Designing a minibinder against a Clostridium DUF2577 protein

A site that mixes oily side chains with charged groups and exposed backbone poses a chemical problem: covering the oily parts is favorable, but stripping water from the polar parts beside them has a cost. The target here, a DUF2577 domain-containing protein from Clostridium, presented such a surface to a helical minibinder of 78 residues. All structures and effects on binding were computed rather than measured, and they may be mistaken.

The target sequence was: MDDYRVGFAKMFNDRNNVDSPQFQIGKVVSLNPLKISISDGAAYFTEGQNLKVCETLKIMTGSIVINGESQTFSITRNLNVNDEVLCFPLNKKYFIAFDKV

The starting binder sequence was: SLLSTAESLKEKVEELEEEVNEGDYSPEKQFQFKSLKEALEIVEEDLKEDPDLDEEDKKAIRELLEFAKERLEKIVNQ

Backbone model:
């Protein structure tokens, strides 16, 4: 049976303590819109359709205090084709990509 | 399932907690903290809107999410 989710999860989480992981590795296959491939091309998920991409996967912003003053920062992650992202399914509707591997 | 997703997110927070306890404060860890927080928030919002989950499932998922969030905030706040 070609259950890409089960086989894929076992490959990346062979640890007993996380025996039913929902995390899967997606490979970026195109950009603008972001599109990822799961299970070596068995399934595709596209931002704006069936993939949600966490903002912090693209850009991280925040505040730190330096010498008593709050300052903001912004760091951009550059995603490229063949990069790998950590993702999980949500409600049978879509995947969420939330981290770069 | 949403419960399995919440469990996986909690385990990831615990994994990060162990790495921070070992002294790993790299910029990549800071990205992981913020990304994980955003992921937890997305699941929380979806939980509120899910009409198919009964109250026992929602309660269990909420408890896992709150547990994960509390640990993540402790890491950030020392």
């Amino acid at each position: 049976m070609d259950d890409y989710r089960v086989g894929f999860a076992k490959m990346f989480n062979d640890r007993n303590n996380v025996d039913s992981p929902q995390f899967q590795i997606g490979k970026v296959v195109s950009l603008n819109p972001l599109k990822i491939s799961i299970s070596d091309g068995a399934a595709y998920f596209t931002e704006g359709q069936n993939l949600k991409v966490c903002e912090t996967l693209k850009i991280m912003t925040g505040s730190i205090v330096i010498n008593g003053e709050s300052q903001t920062f912004s760091i951009t992650r550059n995603l490229n084709v063949n990069d790998e992202v950590l993702c999980f399914p949500l409600n049978k509707k879509y995947f969420i990509a939330f981290d770069k591997v | 399932s949403l419960l399995s997703t919440a469990e996986s997110l909690k385990e990831k927070v615990e994994e990060l907690e162990e790495e921070v306890n070992e002294g790993d404060y790299s910029p990549e860890k800071q990205f992981q903290f913020k990304s994980l927080k955003e992921a937890l928030e997305i699941v929380e919002e979806d939980l509120k809107e899910d009409p198919d989950l009964d109250e026992e499932d929602k309660k269990a998922i909420r408890e896992l999410l709150e547990f994960a969030k509390e640990r993540l905030e402790k890491i950030v706040n020392q």

Every mutation was made in the binder, and each mutant was compared with the reference, meaning the best design up to that point. The first reference was the starting binder, which could not be placed on the target with confidence.

At first look, Ser8Ala seemed to hurt predicted binding. The mutation removed a hydroxyl from the binder's first helix and left a methyl group, which ordinarily suits a helix well. Neither version had a reliable position on the target, so no contact could explain the result, and the starting binder remained the reference.

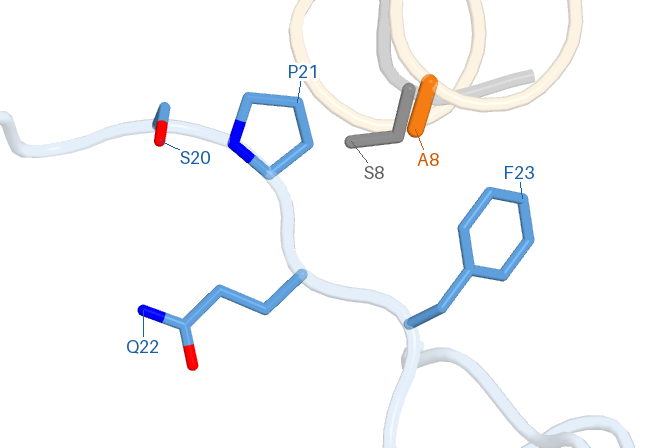
Ser8Ala near target Ser20, Pro21, Gln22 and Phe23, with the old side chain in gray, the new one in orange and target residues in blue. In every panel, a dashed line is a polar contact in that particular model; the text counts only contacts that most of the models share.

After Glu7Tyr + Ser8Ala + Pro27Phe + Phe31His, the binder was predicted to bind tighter. It also took up a definite position. In the first helix, Tyr7 lay against target Phe8, Ala9, Phe12 and Pro21, and Ala8 against target Pro21 and Phe23. In the second, Phe27 covered a patch of target strand residues including Met60, Gly62, Phe73 and Ile75. Binder His31 rested on target Thr56 and Met60, hydrogen bonding to the target's Thr56 backbone and Arg77.

A greasy ring on a greasy patch and a polar ring among polar partners both made chemical sense, though no single mutation could be given the credit. All four were carried forward, including the alanine that had fared worse alone.

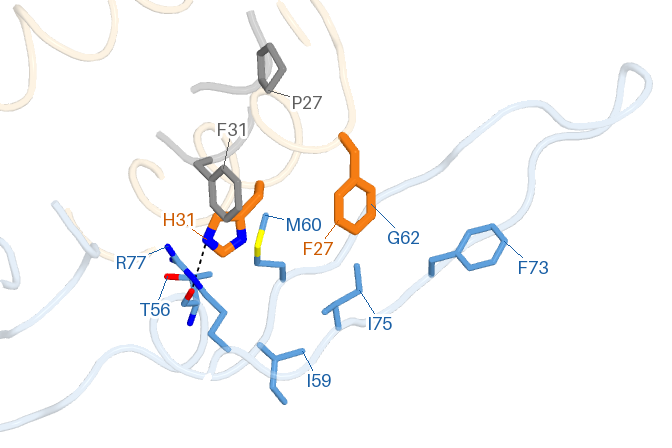
Phe31His and Pro27Phe with target Thr56, Met60, Phe73, Ile75 and Arg77.

The Ala39Met mutant's predicted affinity for the target increased. In the second helix, alanine had touched target Phe88 and Phe98; methionine kept both and reached target Phe23 and Ile96, probably filling hydrophobic space that a methyl group left empty. The binder shifted, giving up contacts from its Leu3 and Ser4 to target Phe12, while its Thr5 gained hydrogen bonds to the backbone of target Pro89 and Leu90. This mutant became the reference.

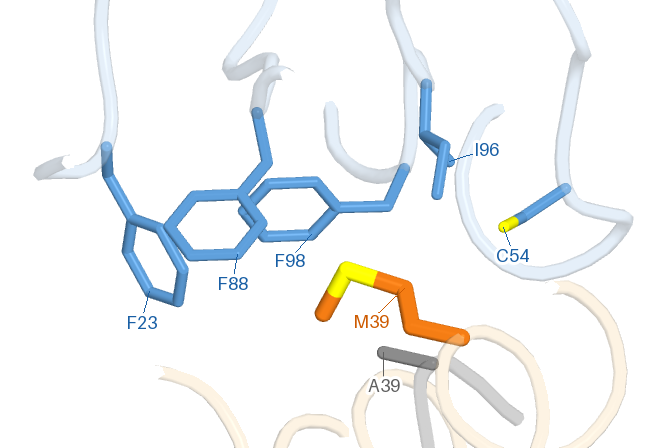
Ala39Met among target Phe23, Cys54, Phe88, Ile96 and Phe98.

Gln32Arg was predicted to be an improvement. Glutamine at this second-helix position had made no lasting contact, whereas arginine grazed target Phe23, Leu86 and Asp99. A positive charge near that aspartate may have helped, although the contact was light. Elsewhere, binder Ser35 gained a hydrogen bond to the backbone of target Phe98, and binder Met39 lost touch with target Phe88. The arginine was kept.

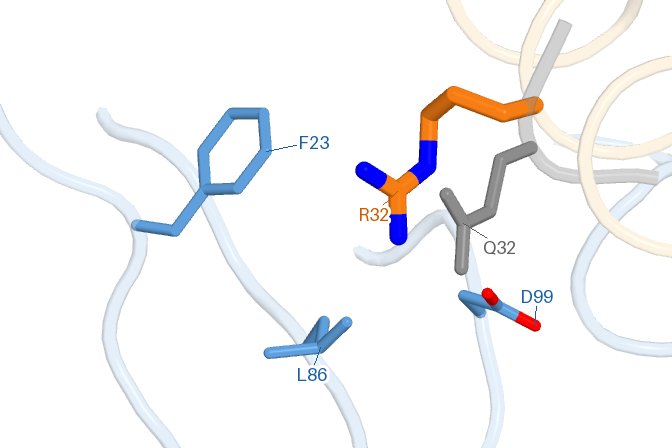
Gln32Arg beside target Phe23, Leu86 and Asp99.

Tyr7Glu + Lys12Ile + His31Asn + Leu64Ile seemed to hurt modelled binding badly. Binder His31 had been hydrogen bonding to the target's Thr56 backbone, Arg77 and Asp99, but the smaller asparagine only rested on target Met60. Binder position 12 traded target Phe23 for Phe8 and Phe12 as the pose moved. Positions 7 and 64 of the binder had no consistent contact before or after, so suspicion fell on the other two mutations, without separating them.

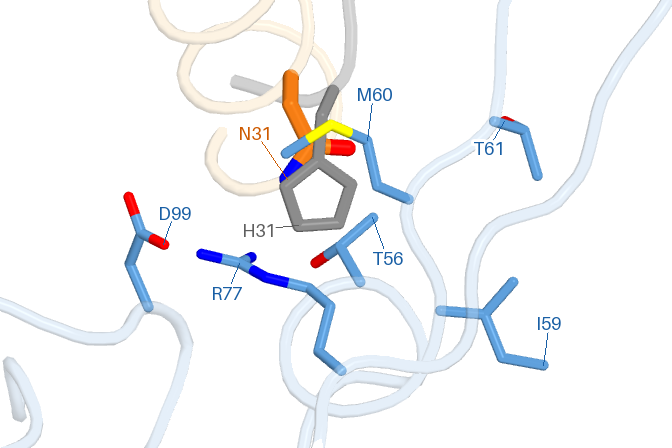
His31Asn with target Thr56, Met60, Arg77 and Asp99.

After Thr5Ile + Ile42Thr + Asp46Ser + Glu63Gly, the binder was expected to bind far more loosely, and its placement became uncertain. Isoleucine lacked the hydroxyl with which Thr5 may have bonded to the target backbone. Binder Ile42 had covered target Leu90 and Ile96, and binder Asp46 had hydrogen bonded to target Asn91; both became shorter. Glycine might also have weakened the third helix, away from the interface. Any of these could have contributed.

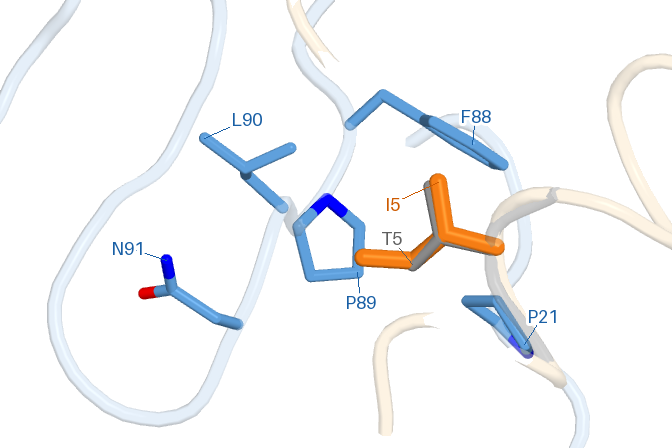
Thr5Ile, with the mutant laid onto the reference pose, near target Phe88, Pro89, Leu90 and Asn91.

The Met39Gly mutant's computed affinity fell sharply. Methionine had been lying against target Ile96 and Phe98, and with that side chain gone, no dependable complex emerged. This agreed with the earlier gain from enlarging alanine, suggesting that the position needed hydrophobic bulk. Glycine's flexibility may also have destabilized the second helix.

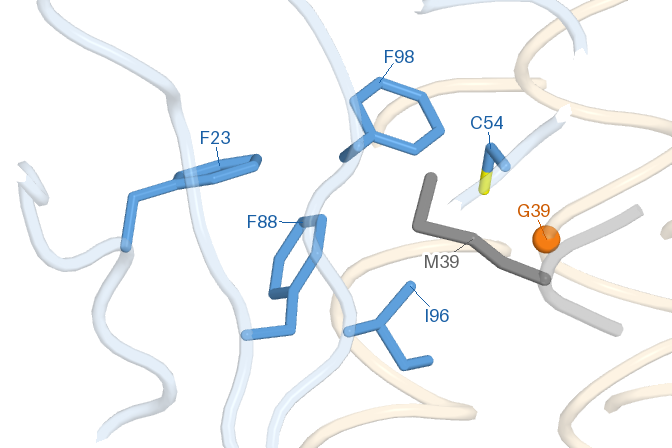
Met39Gly facing target Phe88, Ile96 and Phe98.

Ala8Leu + Glu38Lys was a large predicted setback and left the binder without a credible pose. Binder Ala8 had sat against target Phe88, where leucine may have been too big. Binder Glu38, in the second helix, had lain along target Cys54 and Glu55 and hydrogen bonded to the latter's backbone. Lysine might look attractive beside a target glutamate, but its charged amine cannot accept a backbone hydrogen bond as a carboxylate can. The two effects were not separated.

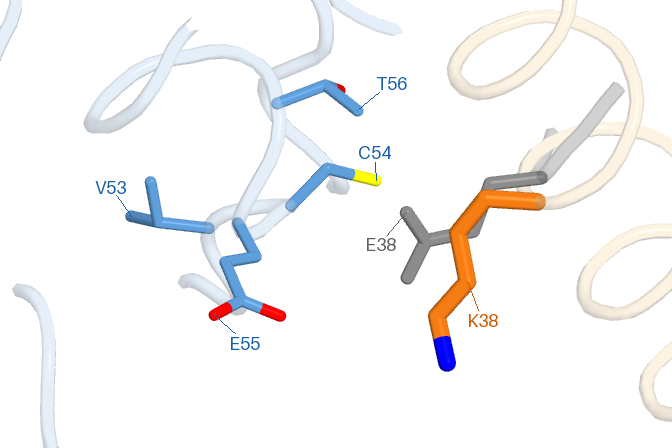
Glu38Lys alongside target Val53, Cys54, Glu55 and Thr56.

Met39Ile + Val43Ile seemed to help predicted binding. Binder Ile39 held on to target Ile96 and Phe98 and recovered target Phe88, while binder position 43 only brushed target Leu90 with either side chain. That hinted at a better fit for a branched residue at 39, though neither mutation was tried alone. Binder Leu2 and Leu9 lost their respective contacts with target Leu90 and Phe88. Both isoleucines entered the reference.

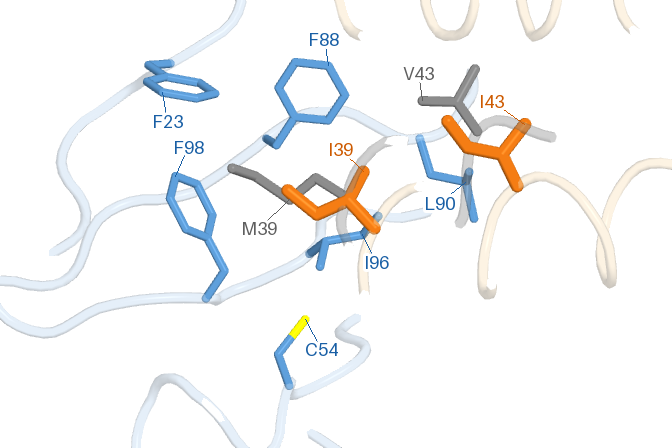
Met39Ile and Val43Ile with target Phe88, Leu90, Ile96 and Phe98.

After Lys12Leu, the binder was predicted to bind much more loosely. In the first helix, lysine had leaned on target Phe23, presumably through its hydrocarbon stem. Leucine instead met target Phe8, Met11 and Phe12, and the binder moved. A salt bridge formed between binder Glu15 and target Arg15, but binder Thr5 and Ser35 lost their hydrogen bonds to the backbone of target Leu90 and Phe98. The new contacts apparently did not repay those losses.

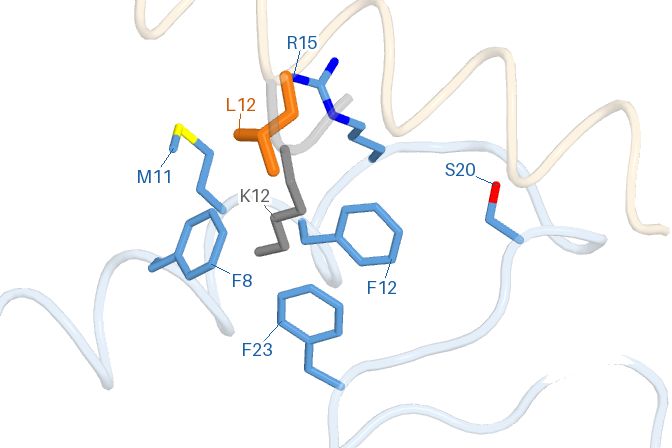
Lys12Leu near target Phe8, Met11, Phe12, Arg15 and Phe23.

The Phe27His + Glu38Lys mutant's predicted affinity decreased greatly, and no reliable placement was found. Histidine put a smaller, more polar ring where Phe27 had covered target Met60, Phe73 and Ile75. Lysine again replaced the glutamate, which by now bonded to the backbone of target Glu55 and Thr56. Since Glu38Lys had already appeared in one poor mutant, the cost of the histidine itself was unclear.

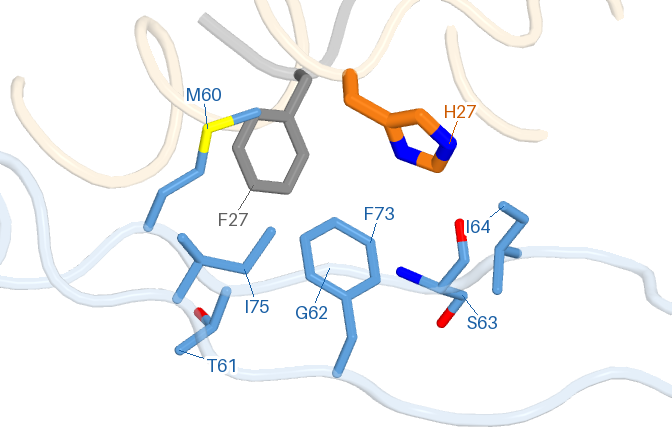
Phe27His against target Met60, Thr61, Gly62, Phe73 and Ile75.

Thr5Met + Leu9Lys + Gln30Glu + Ile43Tyr was computed to be a major setback, with no trustworthy pose. Binder Thr5 had hydrogen bonded to the backbone of target Pro89 and Leu90, and binder Gln30 to target Ser63; neither replacement side chain could donate such a bond. Binder Leu9 and Ile43 had only skimmed target Phe88 and Leu90, but a charge or a bulky ring beside those oily residues could also have been costly.

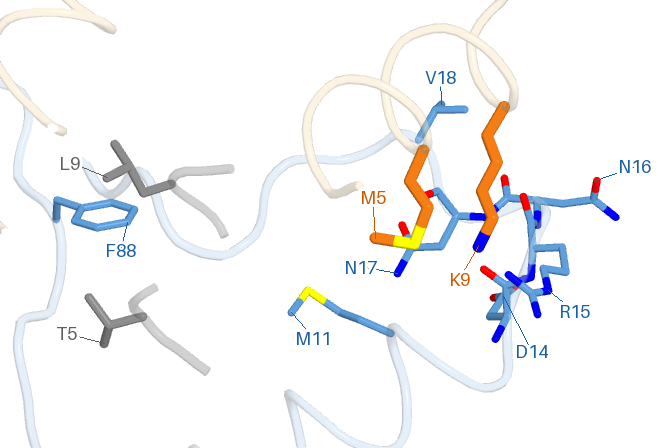
Thr5Met and Leu9Lys, with the mutant laid onto the reference pose, near target Met11, Asp14, Arg15, Val18 and Phe88.

Leu3Ile + Phe27Asn + His31Trp + Glu38Met seemed to hurt predicted binding severely, and the binder's position was again unresolved. Its Leu3 had made no regular contact, but the other mutations all altered the binding face of the second helix. They removed the ring beside target Phe73, enlarged the residue bonded to target Arg77 and Asp99, and took the carboxylate away from the target backbone. Each was a plausible cause.

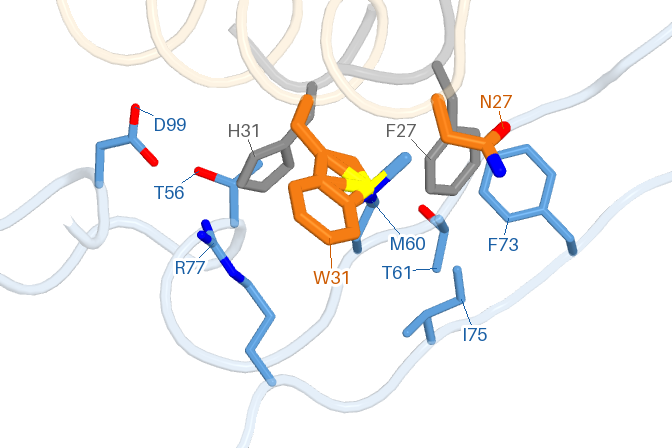
His31Trp and Phe27Asn with target Thr56, Met60, Phe73, Arg77 and Asp99.

After Leu3Lys + Leu9Phe + Phe27Ile + His31Asn, the modelled binding was far weaker. In a shifted pose, binder Ile27 touched target Met60, Ile64 and Phe73 but missed target Thr61, Gly62 and Ile75. Binder Asn31 kept the bond to the target's Thr56 backbone yet again lacked those to target Arg77 and Asp99. Little changed at binder positions 3 and 9, suggesting that the smaller residues at 27 and 31 offered similar chemistry without enough reach.

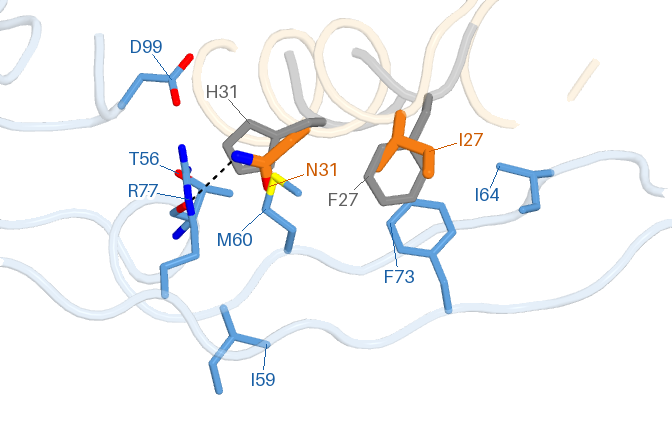
His31Asn and Phe27Ile with target Thr56, Met60, Ile64, Phe73, Arg77 and Asp99.

The Glu38Ile mutant's expected affinity dropped steeply, and it could not be positioned with any certainty. Here position 38 was changed alone. Isoleucine's side chain could not replace glutamate's hydrogen bonds to the backbone of target Glu55 and Thr56. A need for a hydrogen bond acceptor there would also fit the earlier mutants carrying lysine or methionine.

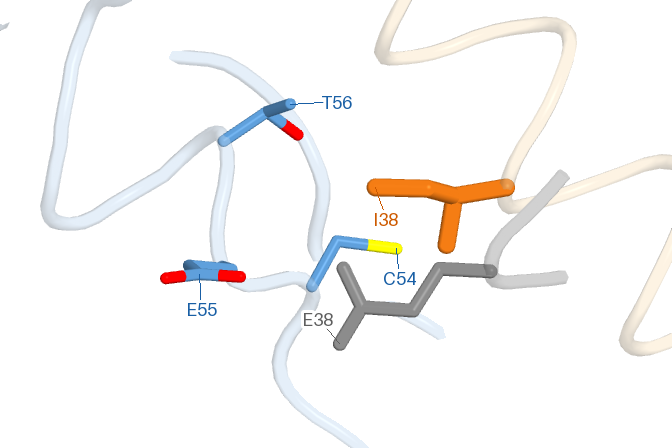
Glu38Ile beside target Cys54, Glu55 and Thr56.

Thr5Ala + Ser35Met was likely a setback for predicted binding. Binder Ala5 still touched target Leu90 but lost threonine's backbone hydrogen bonds and its contact with target Phe88. Binder Met35 lay against target Thr56, Phe98 and Asp99 without the bonds serine had made to the first two. The pose shifted, and a salt bridge from binder Arg32 to target Asp99 disappeared. Nonpolar contact seemed a poor substitute for one or both hydroxyls.

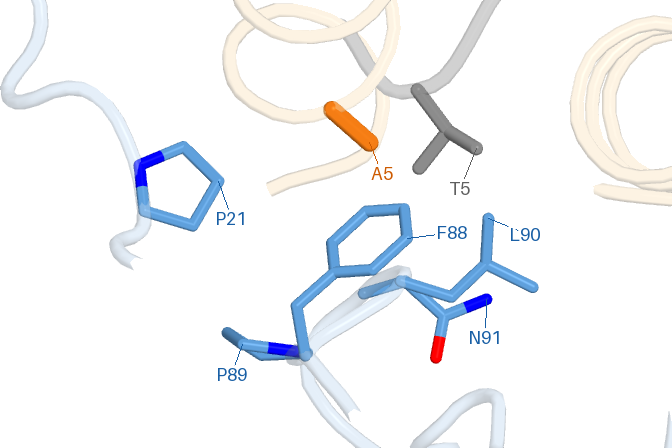
Thr5Ala next to target Phe88, Pro89, Leu90 and Asn91.

Tyr7Gln seemed to hurt computed binding. In this reference, binder Tyr7 rested on target Phe12, whereas glutamine found no stable partner. The binder moved, gaining a salt bridge from its Asp54 to target Lys92 while its Thr5 and Ala8 came away from target Phe88. The ring may have helped seat the first helix, although its contact had not been present in every reference.

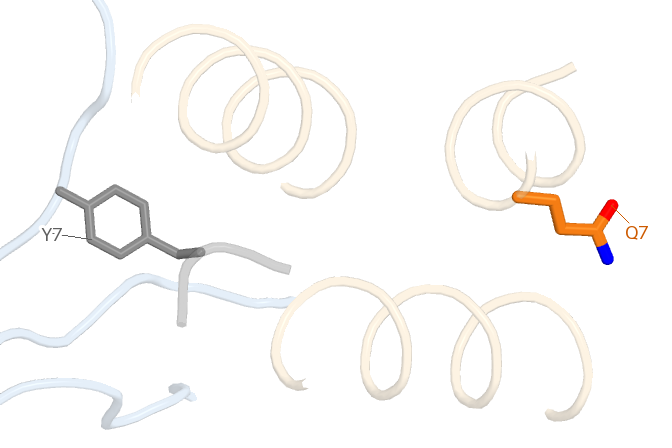
Tyr7Gln, with the old binder laid onto the new pose and no target residue close enough to draw.

After Lys12Phe, the binder was predicted to hold the target far more loosely. The new ring met the target's own Phe12 in place of target Phe23. Binder Asp46 gained a salt bridge to target Lys93, but binder Thr5, Ala8 and Arg32 all lost interactions. As with isoleucine and leucine, a hydrophobic residue here appeared to draw the binder into a less favorable pose.

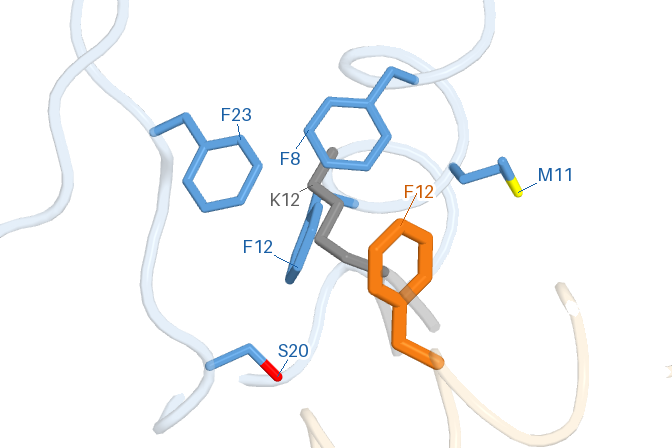
Lys12Phe near target Phe8, Met11, Phe12 and Phe23.

The Asp50Glu mutant's predicted affinity decreased. This binder loop residue kept its charge and grew by one methylene group, and neither form made persistent contact with the target. The contacts did not explain the result.

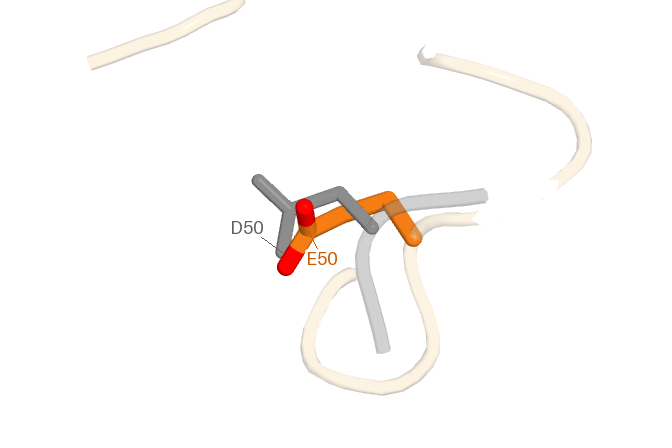
Asp50Glu, with no target residue near enough to be shown.

The best design overall was therefore the reference established by Met39Ile + Val43Ile. Relative to the start it carried Glu7Tyr + Ser8Ala + Pro27Phe + Phe31His + Gln32Arg + Ala39Ile + Val43Ile, and it was predicted to bind far better, with a confidently modelled interface.

Its sequence was: SLLSTAYALKEKVEELEEEVNEGDYSFEKQHRFKSLKEILEIIEEDLKEDPDLDEEDKKAIRELLEFAKERLEKIVNQ

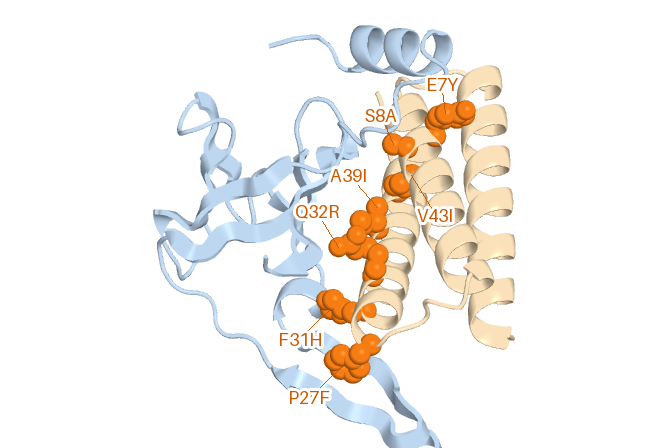
The whole final complex, with the target in pale blue, the binder in pale orange and side chains that differ from the start as orange spheres.

The predictions favored a binder whose second helix carried most of the interface, with hydrophobic anchors on either side of a polar middle. One anchor was phenylalanine at 27, over target Met60, Phe73 and Ile75. The other was a sizeable nonpolar residue at 39, isoleucine in the best design, against target Phe88, Ile96 and Phe98, with binder Ile42 alongside. Between them, binder His31, Ser35 and Glu38 hydrogen bonded to the target backbone, and binder Arg32 paired with target Asp99. Single mutations supported the choices at 32, 38 and 39; those at 27, 31 and 35 rested on combined mutants.

On the first helix, the predictions favored tyrosine at 7 and lysine at 12 and, less directly, threonine at 5 and a small residue at 8. They argued against glycine at 39, hydrophobic residues at 12, smaller side chains at 27, and removing the polar groups that met the target backbone, most clearly the carboxylate at 38. Added hydrophobic bulk was favored where it filled out a nonpolar patch, and disfavored where it came at the expense of those backbone hydrogen bonds.